# An antibody Fv against a Costars family protein

How does a binder cover charged and greasy surfaces that lie side by side? The site on this Costars family protein, from the flowering plants (Mesangiospermae), joins a helix rich in lysine and arginine to a loop that mixes acidic residues with leucines. Burying a charge costs it water, which a polar partner must replace, while the leucines suit close nonpolar packing. Every structure here is a prediction, and every verdict on binding is computed from those structures rather than measured.

Target sequence: MNVEEEVGKLKEEIQRLGQQQPDGSYKVKFGVLFNDDRCANIFEALVGTLRAAKKRKFVTYDGELLLQGVHDNVEITLLPPVVAAA

Starting Fv: VH: EVQLQESGAELMKPGASVKISCKATGYTFTLYYTEWIKQRPGHSLEWIGEIFVKLNDIYYNEKVKGKVTFTADASSNTAYMQLSSLTSEDSAVYYCARNSPDGLYWGQGTTLTVSS VL: DIELTQSPATLSVTPGDSVSLSCRASQSISSFLHWYQQKSHESPRLLIKYASESVSGIPSRFSGSGSGTDFTLSINSVETEDFGVYFCQQADSLPLTFGGGTKLDIK

Here is the predicted structure of the unmutated complex.
């Protein structure tokens, strides 16, 4: 089981396909991730990996398990790294 | 075709432990969340929690912490739920279900009766 | 936890009637709501996903509508095979939660 590696790859792909925001986060639509050929080769279960990342607070988005075709426009936000508390 | 086959009915004494199995066929078991749900007469359905075997992602409803343990055997495509310290409040039908973007696909249920 | 309130608790109808079953969420769940049918001594069966999306193998007389907090399952021209209990389930956030159900009785 290699959850840290899979979430790490997810972060990289969101950074590659998404747009960086002023706060350092990245935003990408679910459909963009799901339909990307590179993501299709990396992630056997992209929707499950997204849910695991959401539970670990690396990403946020509406819902839990997203359906291709129906939720293509749901926006995935990759949160910036948590910095040490002031 | 998707099928989840649960183990047979159980009659247990208070204070015992029981392990319910859920064998999956017709899909790649390790790539989907398996949910566990409790159904008691006169009560709403209660979500117990879930397991995602590929990432070893396990989550329990806070209301059942300390009562349940999830395990799985990827080689036999089987999920397990162990209930400990049984009481009459644990008497229910327990479902496993495959969760996917298409909602839940349910097993046939396992009836647990806890009787002194 | 998101509470789902279903109404009515029981609905008695004559075959051929059209009915609507209500599910209300305690906060917005967008369209992340599923409907299930459970007949006596059976496990639940998915009828409608994501508030209004059809499910393969489900008769077209079943339809869903709504978003946000108010959702409706409609059965056009109820048949005798439709009696049972109908549950809504939210799929917006953990913990997953279910409505208390509506029992559809054939008059």
């Amino acid at each position: 089981m290699n959850v840290e590696e899979e979430v790490g790859k997810l972060k990289e792909e969101i950074q590659r396909l998404g747009q960086q925001q002023p706060d350092g986060s990245y935003k990408v639509k679910f459909g963009v991730l799901f339909n990307d050929d590179r993501c299709a080769n990396i992630f056997e279960a992209l929707v499950g990996t997204l849910r695991a990342a959401k539970k670990r607070k690396f990403v946020t988005y509406d819902g839990e398990l997203l359906l291709q075709g129906v939720h293509d426009n749901v926006e995935i936000t990759l949160l910036p790294p948590v910095v040490a508390a002031a | 075709e998707v099928q989840l086959q649960e183990s047979g009915a159980e009659l247990m004494k208070p204070g015992a432990s029981v392990k319910i199995s859920c064998k999956a066929t017709g899909y790649t078991f390790t790539l989907y969340y398996t949910e566990w749900i409790k159904q008691r007469p006169g009560h709403s359905l209660e979500w117990i929690g879930e397991i995602f075997v590929k990432l070893n992602d396990i989550y329990y409803n806070e209301k059942v912490k300390g009562k349940v343990t999830f395990t799985a055997d990827a080689s036999s495509n089987t999920a397990y739920m162990q209930l400990s310290s049984l009481t009459s409040e644990d008497s229910a039908v327990y479902y496993c279900a495959r969760n996917s973007p298409d909602g839940l696909y349910w097993g046939q249920g396992t009836t647990l009766t806890v009787s002194s | 936890d998101i509470e789902l309130t279903q109404s009515p608790a029981t609905l008695s109808v004559t075959p051929g009637d059209s009915v609507s079953l209500s599910c209300r969420a305690s906060q917005s769940i967008s369209s992340f709501l599923h409907w299930y049918q459970q007949k006596s001594h059976e496990s639940p069966r998915l009828l409608i996903k994501y508030a209004s999306e059809s499910v393969s193998g489900i008769p077209s007389r079943f339809s869903g509508s709504g978003s946000g907090t108010d959702f409706t399952l409609s059965i056009n021209s109820v048949e005798t095979e439709d009696f049972g209990v109908y549950f809504c389930q939210q799929a917006d956030s953990l913990p997953l939660t279910f409505g208390g159900g509506t029992k559809l009785d054939i008059k």

Binder residues carry HC for the heavy chain or LC for the light chain, and unprefixed residues belong to the target. Numbering runs sequentially along each chain, without a standard antibody scheme. Each candidate is made from, and compared with, the best design so far, called the parent.

## The basic helix and the neighbouring loop

HC E50, in CDR-H2, forms salt bridges with R51 and K55 on the target helix. What happens when HC E50Y puts an aromatic ring there?

Result: The modelled interface deteriorates, and the candidate has no reliable pose. Tyrosine cannot balance positive charge as a carboxylate does, which probably matters beside these basic residues.

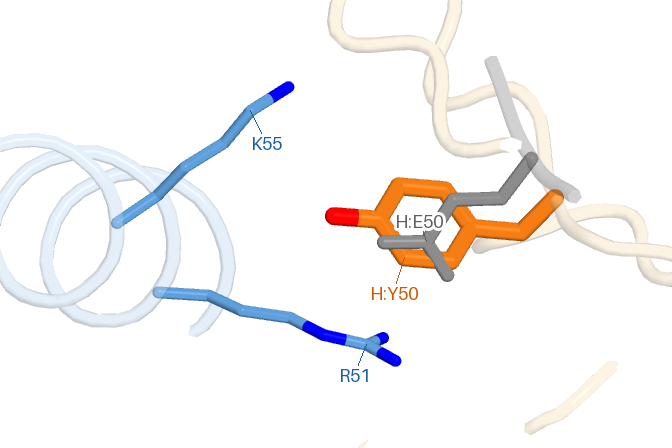
HC E50Y beside R51 and K55, with the old side chain in gray, the new one in orange and target residues in blue. Throughout, dashed lines are the polar contacts of just the one model drawn; a bond that most other predictions lack is treated as absent in the text.

LC Y50, in CDR-L2, rests against L67 and H71 and hydrogen-bonds to the backbone of L65. How does the smaller ring of LC Y50H fare?

Result: A predicted gain makes this candidate the parent. Histidine keeps the packing on L67 and H71 but gives up the hydrogen bond. That bond appears dispensable here, though the contacts do not explain the improvement.

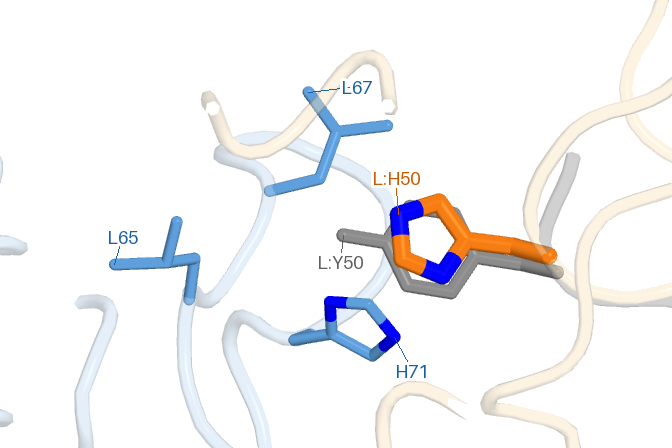
LC Y50H with target residues L65, L67 and H71.

HC Y59 in CDR-H2 and LC L94 in CDR-L3 both lean on K55, while HC D102 in CDR-H3 only grazes L67. What comes of HC Y59W/HC D102N/LC L94P?

Result: The modelled interface improves, and all three mutations are carried forward. HC W59 stays on K55, HC N102 settles against L67, and LC P94 packs on E64, which also gains a hydrogen bond from the backbone of LC S93. Meanwhile HC E35 loses its salt bridge with R51, and HC Y33 its hydrogen bond to the G48 backbone. A broader ring on lysine and a neutral amide beside leucine both make chemical sense, but this candidate cannot separate the contributions.

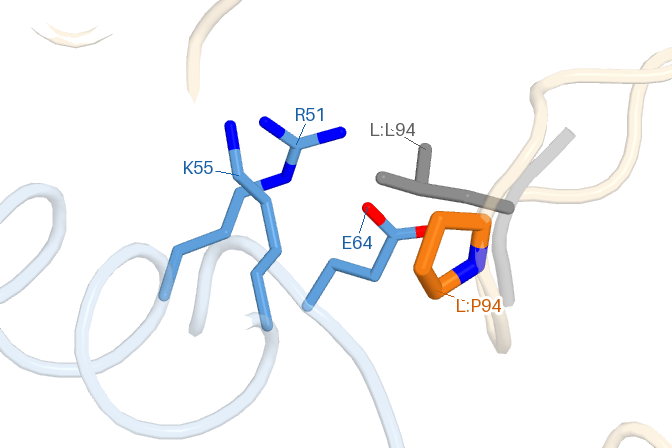
LC L94P with target residues R51, K55 and E64.

## The rings at LC 32 and HC 59

LC F32, in CDR-L1, lies across D62, G63, L66 and H71 of the target loop. What does the branched aliphatic side chain of LC F32I do there?

Result: The prediction is essentially unchanged, and the parent stays. Isoleucine makes no lasting contact with the target, LC H50 leaves L67 and H71, and HC N102 leaves L67. HC Y33 picks up packing on K55, but it is unclear whether that offsets so much.

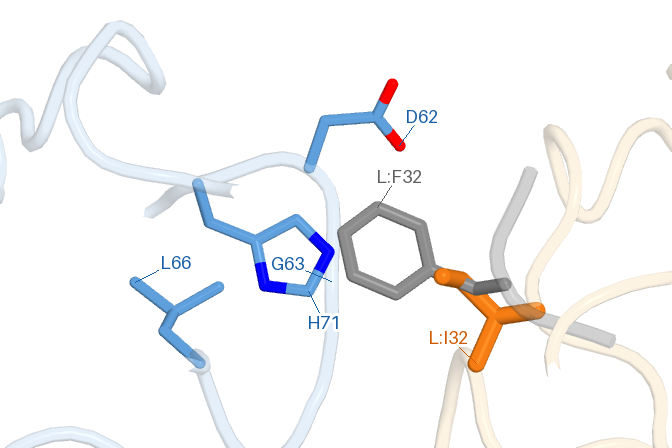
LC F32I with target residues D62, G63, L66 and H71.

HC W59 packs on K55. With the parent's other mutations in place, what is the effect of returning to tyrosine through HC W59Y?

Result: The predicted loss is large. Tyrosine now scarcely reaches K55. Because this reversal stands alone, it shows that tryptophan matters to the prediction in this parent, probably by offering a wider face to the lysine's long side chain.

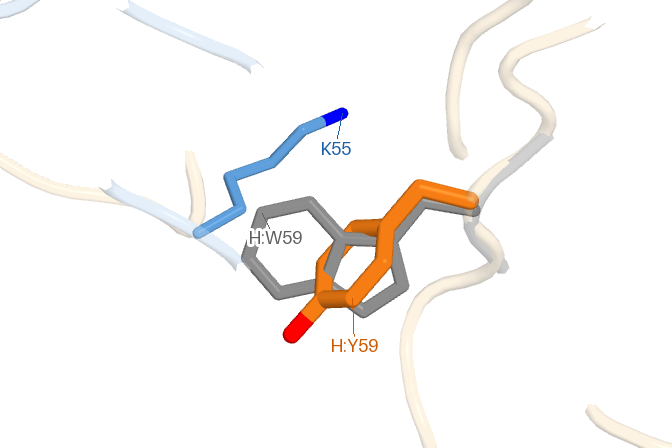
HC W59Y beside target residue K55.

Back at the LC F32 ring, which covers D62, G63, L66 and H71, does LC F32L behave like its isomer isoleucine?

Result: The modelled interface deteriorates sharply. Leucine only brushes G63 and H71, and LC H50 again leaves L67 and H71. The hydrogen bond to E64 passes from the backbone of LC S93 to that of LC D92. Both aliphatic replacements shed the ring's packing, so that loss alone cannot explain why leucine fares so much worse.

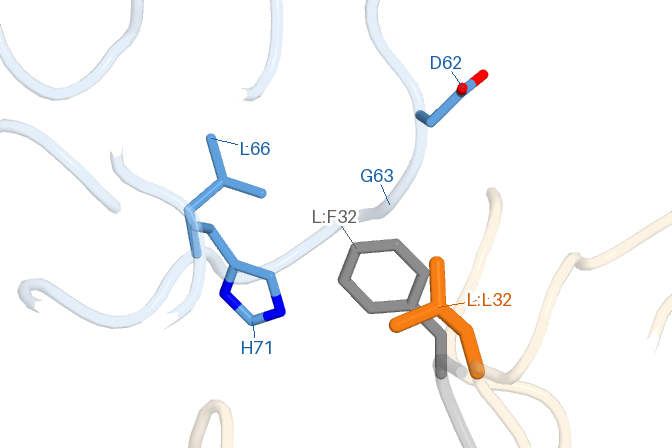
LC F32L with target residues D62, G63, L66 and H71.

HC D57, in CDR-H2, pairs with K55 and R56, HC W59 lies on K55, and LC F32 covers the loop around G63. Where does HC D57R/HC W59Q/LC F32Y lead?

Result: This is a large predicted loss, and the Fv adopts a different pose. HC R57 now hydrogen-bonds to T60, packs on Y61 and forms a salt bridge with D62. HC Q59 has no stable contact, and LC Y32 lands on K55. Reversing a charge beside the basic helix while removing the tryptophan plausibly dislodges the binder, although no one mutation can be blamed.

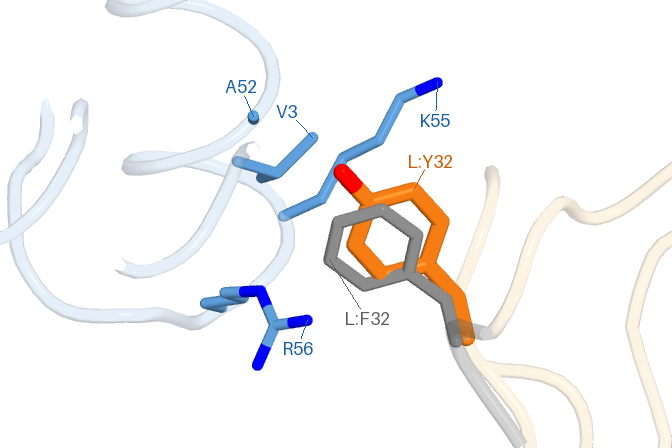
LC F32Y, with the old binder laid onto the new pose and target residues V3, A52, K55 and R56 drawn.

## CDR-H3 and the light chain along the loop

HC S100, in CDR-H3, makes only glancing contact with L65. What follows when HC S100F offers that leucine a large hydrophobic neighbour?

Result: The modelled interface deteriorates badly, and no dependable pose emerges. There may be no room for a ring, or the serine may help shape CDR-H3. Slight contact with the target need not mean spare space.

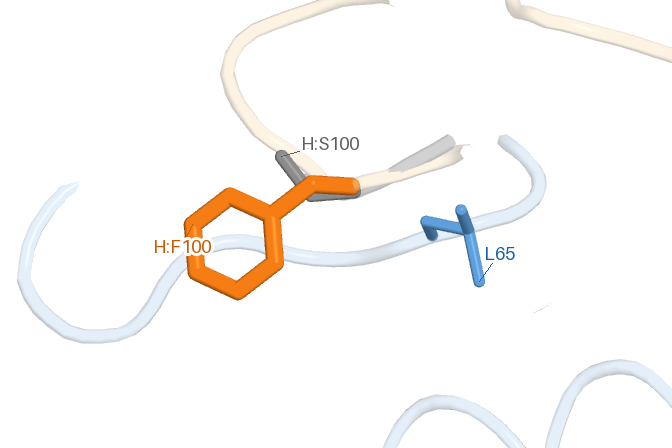
HC S100F beside target residue L65.

In CDR-L3, LC D92 hydrogen-bonds through its backbone to K54 and also bonds to the backbone of G63, while the LC S93 backbone bonds to E64. LC F32 covers the same loop. How does LC F32L/LC D92M/LC S93G compare?

Result: The candidate suffers a large predicted loss. LC M92 keeps the bond to K54 but not the one to G63. LC G93 hardly meets G63 and E64, and LC L32 merely skims D62, G63 and H71. Packing of HC N102 on L67 and LC H50 on H71 also goes. Since LC F32L alone is already very costly in the model, the CDR-L3 mutations cannot be judged separately.

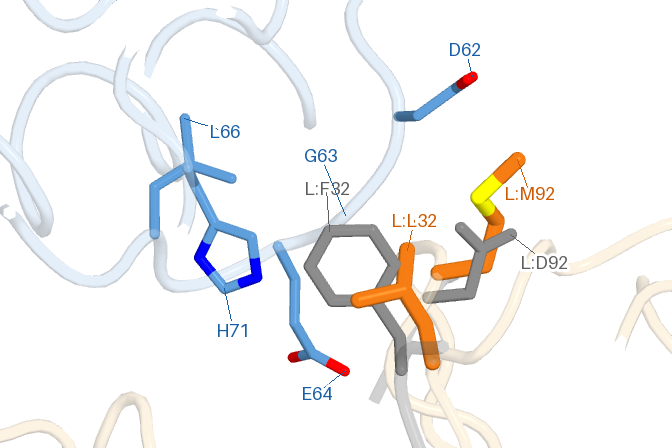
LC D92M and LC F32L with target residues D62, G63, E64, L66 and H71.

HC P101, in CDR-H3, sits against L65, L66 and L67. How does this leucine patch receive HC P101I?

Result: The modelled interface deteriorates greatly. Isoleucine touches the same leucines and reaches H71. HC E35 regains its salt bridge with R51, HC Y33 packs on K55, and LC D92 packs on G63. However, HC N102 and LC H50 both lose L67, and HC L31 loses A45. Proline's compact, rigid ring may hold CDR-H3 in a shape that lets its neighbours fit.

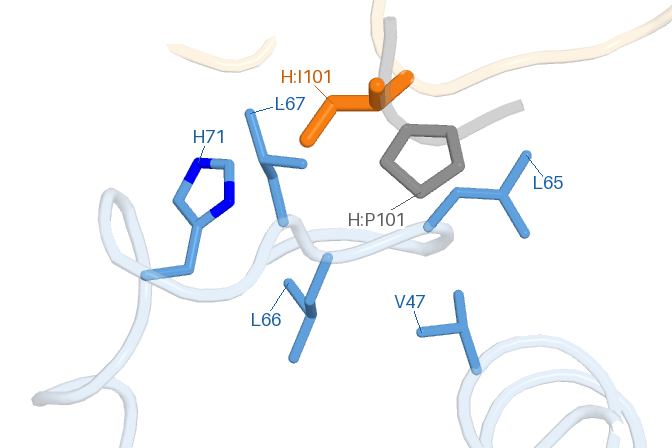
HC P101I with target residues V47, L65, L66, L67 and H71.

LC F32 covers D62, G63, L66 and H71, LC H50 packs on L67 and H71, and the LC S93 backbone bonds to E64. What does LC F32Y/LC H50Y/LC S93D do?

Result: The outcome is a predicted gain, and this candidate becomes the parent. LC Y32 packs on D62, G63 and H71 and hydrogen-bonds to the D62 backbone. LC Y50 recovers its bond to the L65 backbone, LC D93 forms a salt bridge with K54, and LC P94 gains packing on R51. Hydroxyls suit exposed backbone and aspartate suits lysine, but the credit belongs to the set. Histidine did better at LC 50 earlier, so tyrosine's return may depend on its neighbours or simply be carried by them.

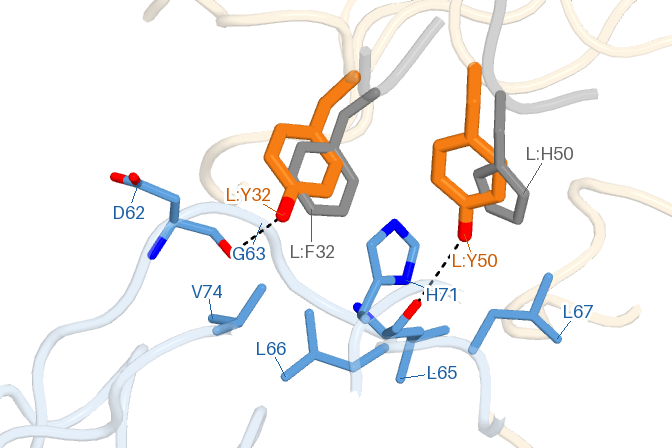
LC F32Y and LC H50Y with target residues D62, G63, L65, L66, L67, H71 and V74.

## The heavy chain around R51

HC Y33, in CDR-H1, packs on G48 and R51. Can leucine do the same job in HC Y33L?

Result: The predicted loss is severe, leaving no credible pose. Glycine leaves a flat spot on the helix, and a ring can probably cover both that spot and the arginine in a way that leucine cannot.

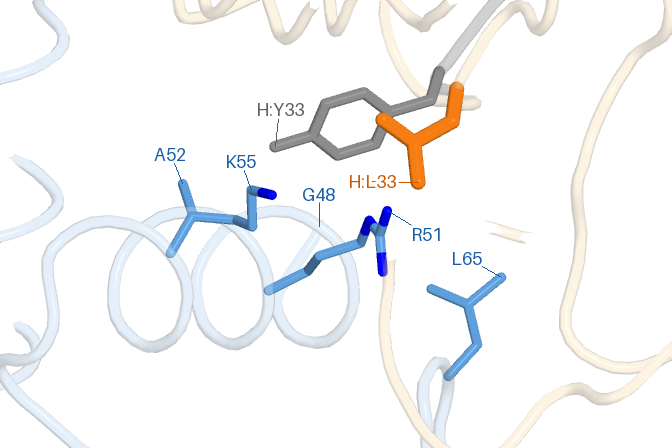
HC Y33L with target residues G48, R51, A52, K55 and L65.

HC W59 now lies on K55 and R56, HC N99 in CDR-H3 touches L65, and LC D93 pairs with K54. What happens with HC W59Y/HC N99S/LC D93S?

Result: The modelled interface deteriorates steeply, and the Fv cannot be placed with confidence. The tryptophan reversal was damaging alone in an earlier parent, and removing the charge opposite K54 may add to it. The effect of HC N99S remains unknown.

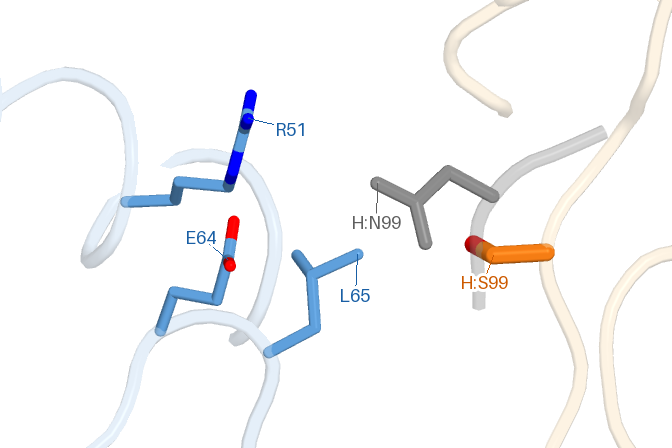
HC N99S, with the variant laid onto the earlier design's pose and target residues R51, E64 and L65 drawn.

HC L31, in CDR-H1, packs on E44 and A45, HC N99 on L65, and HC P101 on L65, L66 and L67. How does HC L31I/HC N99D/HC P101S fare?

Result: A large predicted loss follows. HC I31 keeps only A45. HC D99 stays on L65 and forms a salt bridge with R51, but sits close to the like charge of E64. HC S101 hydrogen-bonds to the backbone of L65 and L66 and packs on L65 and L67, while HC N102 leaves L67 and LC P94 leaves R51. Repulsion and the missing proline may outweigh the new polar bonds, though neither is isolated here.

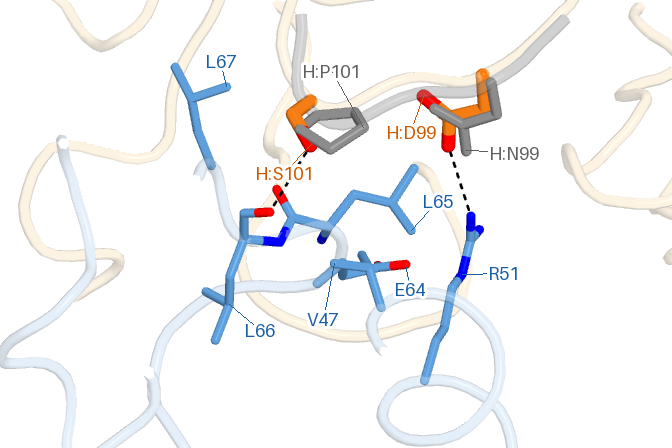
HC P101S and HC N99D with target residues V47, R51, E64, L65, L66 and L67.

## The framework and CDR-H2

The framework residue LC K49 touched L67 in the starting design but has no persistent target contact in this parent. What does removing its side chain with LC K49G do?

Result: The modelled interface holds about level, and the parent is retained. Glycine makes no steady contact either. HC N102 loses L67 and LC P94 loses R51, apparently at little cost.

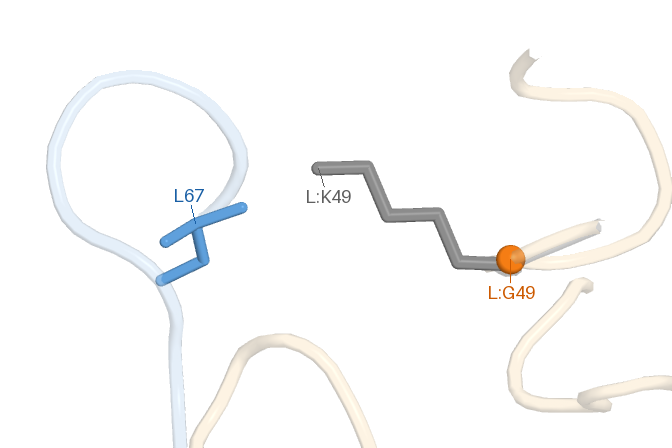
LC K49G with target residue L67.

HC F52, in CDR-H2, packs on A45 and G48. How does the smaller hydrophobic side chain of HC F52V perform?

Result: The modelled interface deteriorates. Valine makes no sustained contact, and HC Y33 comes off G48. HC N102 loses L67 and LC D92 loses its backbone-to-backbone bond with G63, although LC A91 gains packing on E64. Valine is probably too short to reach these small target residues.

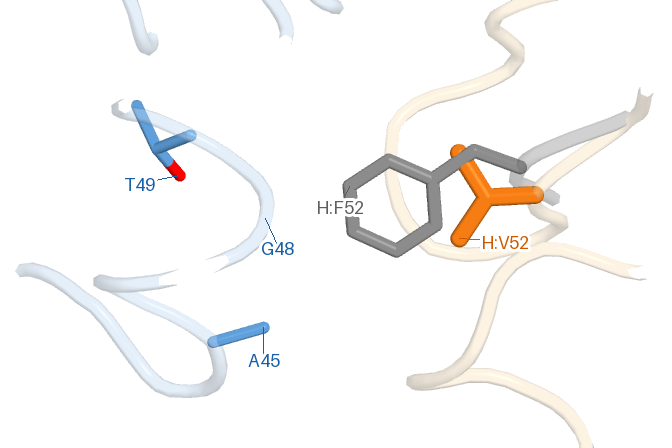
HC F52V with target residues A45, G48 and T49.

## The assembled interface

The best design overall is the parent produced by LC F32Y/LC H50Y/LC S93D. It differs from the start by HC Y59W/HC D102N/LC F32Y/LC S93D/LC L94P, with LC 50 back at tyrosine. Its modelled interface is far better than the starting one and is predicted with confidence.

Final Fv: VH: EVQLQESGAELMKPGASVKISCKATGYTFTLYYTEWIKQRPGHSLEWIGEIFVKLNDIWYNEKVKGKVTFTADASSNTAYMQLSSLTSEDSAVYYCARNSPNGLYWGQGTTLTVSS VL: DIELTQSPATLSVTPGDSVSLSCRASQSISSYLHWYQQKSHESPRLLIKYASESVSGIPSRFSGSGSGTDFTLSINSVETEDFGVYFCQQADDPPLTFGGGTKLDIK

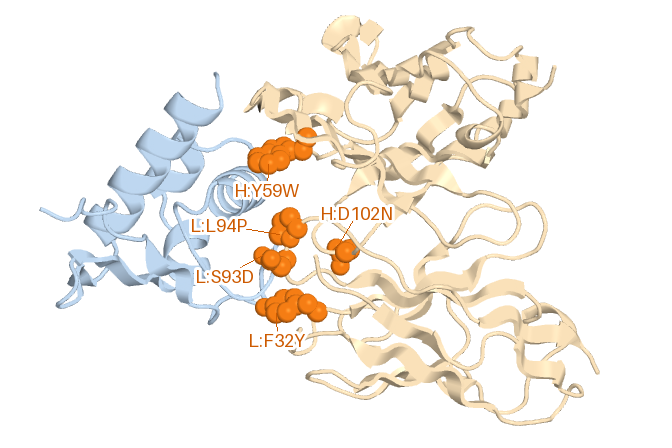
The whole final complex, with the target in pale blue, the binder in pale orange and the side chains that differ from the start as orange spheres.

## What the target wants

Along the helix, the predictions favor acidic and aromatic side chains working together. HC E50 pairs with R51 and K55, HC D57 with K55 and R56, and LC D93 with K54, though only HC E50 was changed on its own. HC Y33 and HC F52 cover the flat patch around G48, and HC W59 lies over K55 and R56.

Along the loop, they favor compact residues in CDR-H3, with serine at HC 100 and proline at HC 101 against the leucines. The best combination places tyrosines at LC 32 and LC 50, bonding to the target backbone, although histidine also serves at LC 50.

They disfavor shrinking the heavy-chain rings, removing acids opposite the basic helix, adding bulk at HC 100 or HC 101, and placing leucine at LC 32. New contacts are no guarantee of a predicted gain, especially when neighbouring residues lose their fit.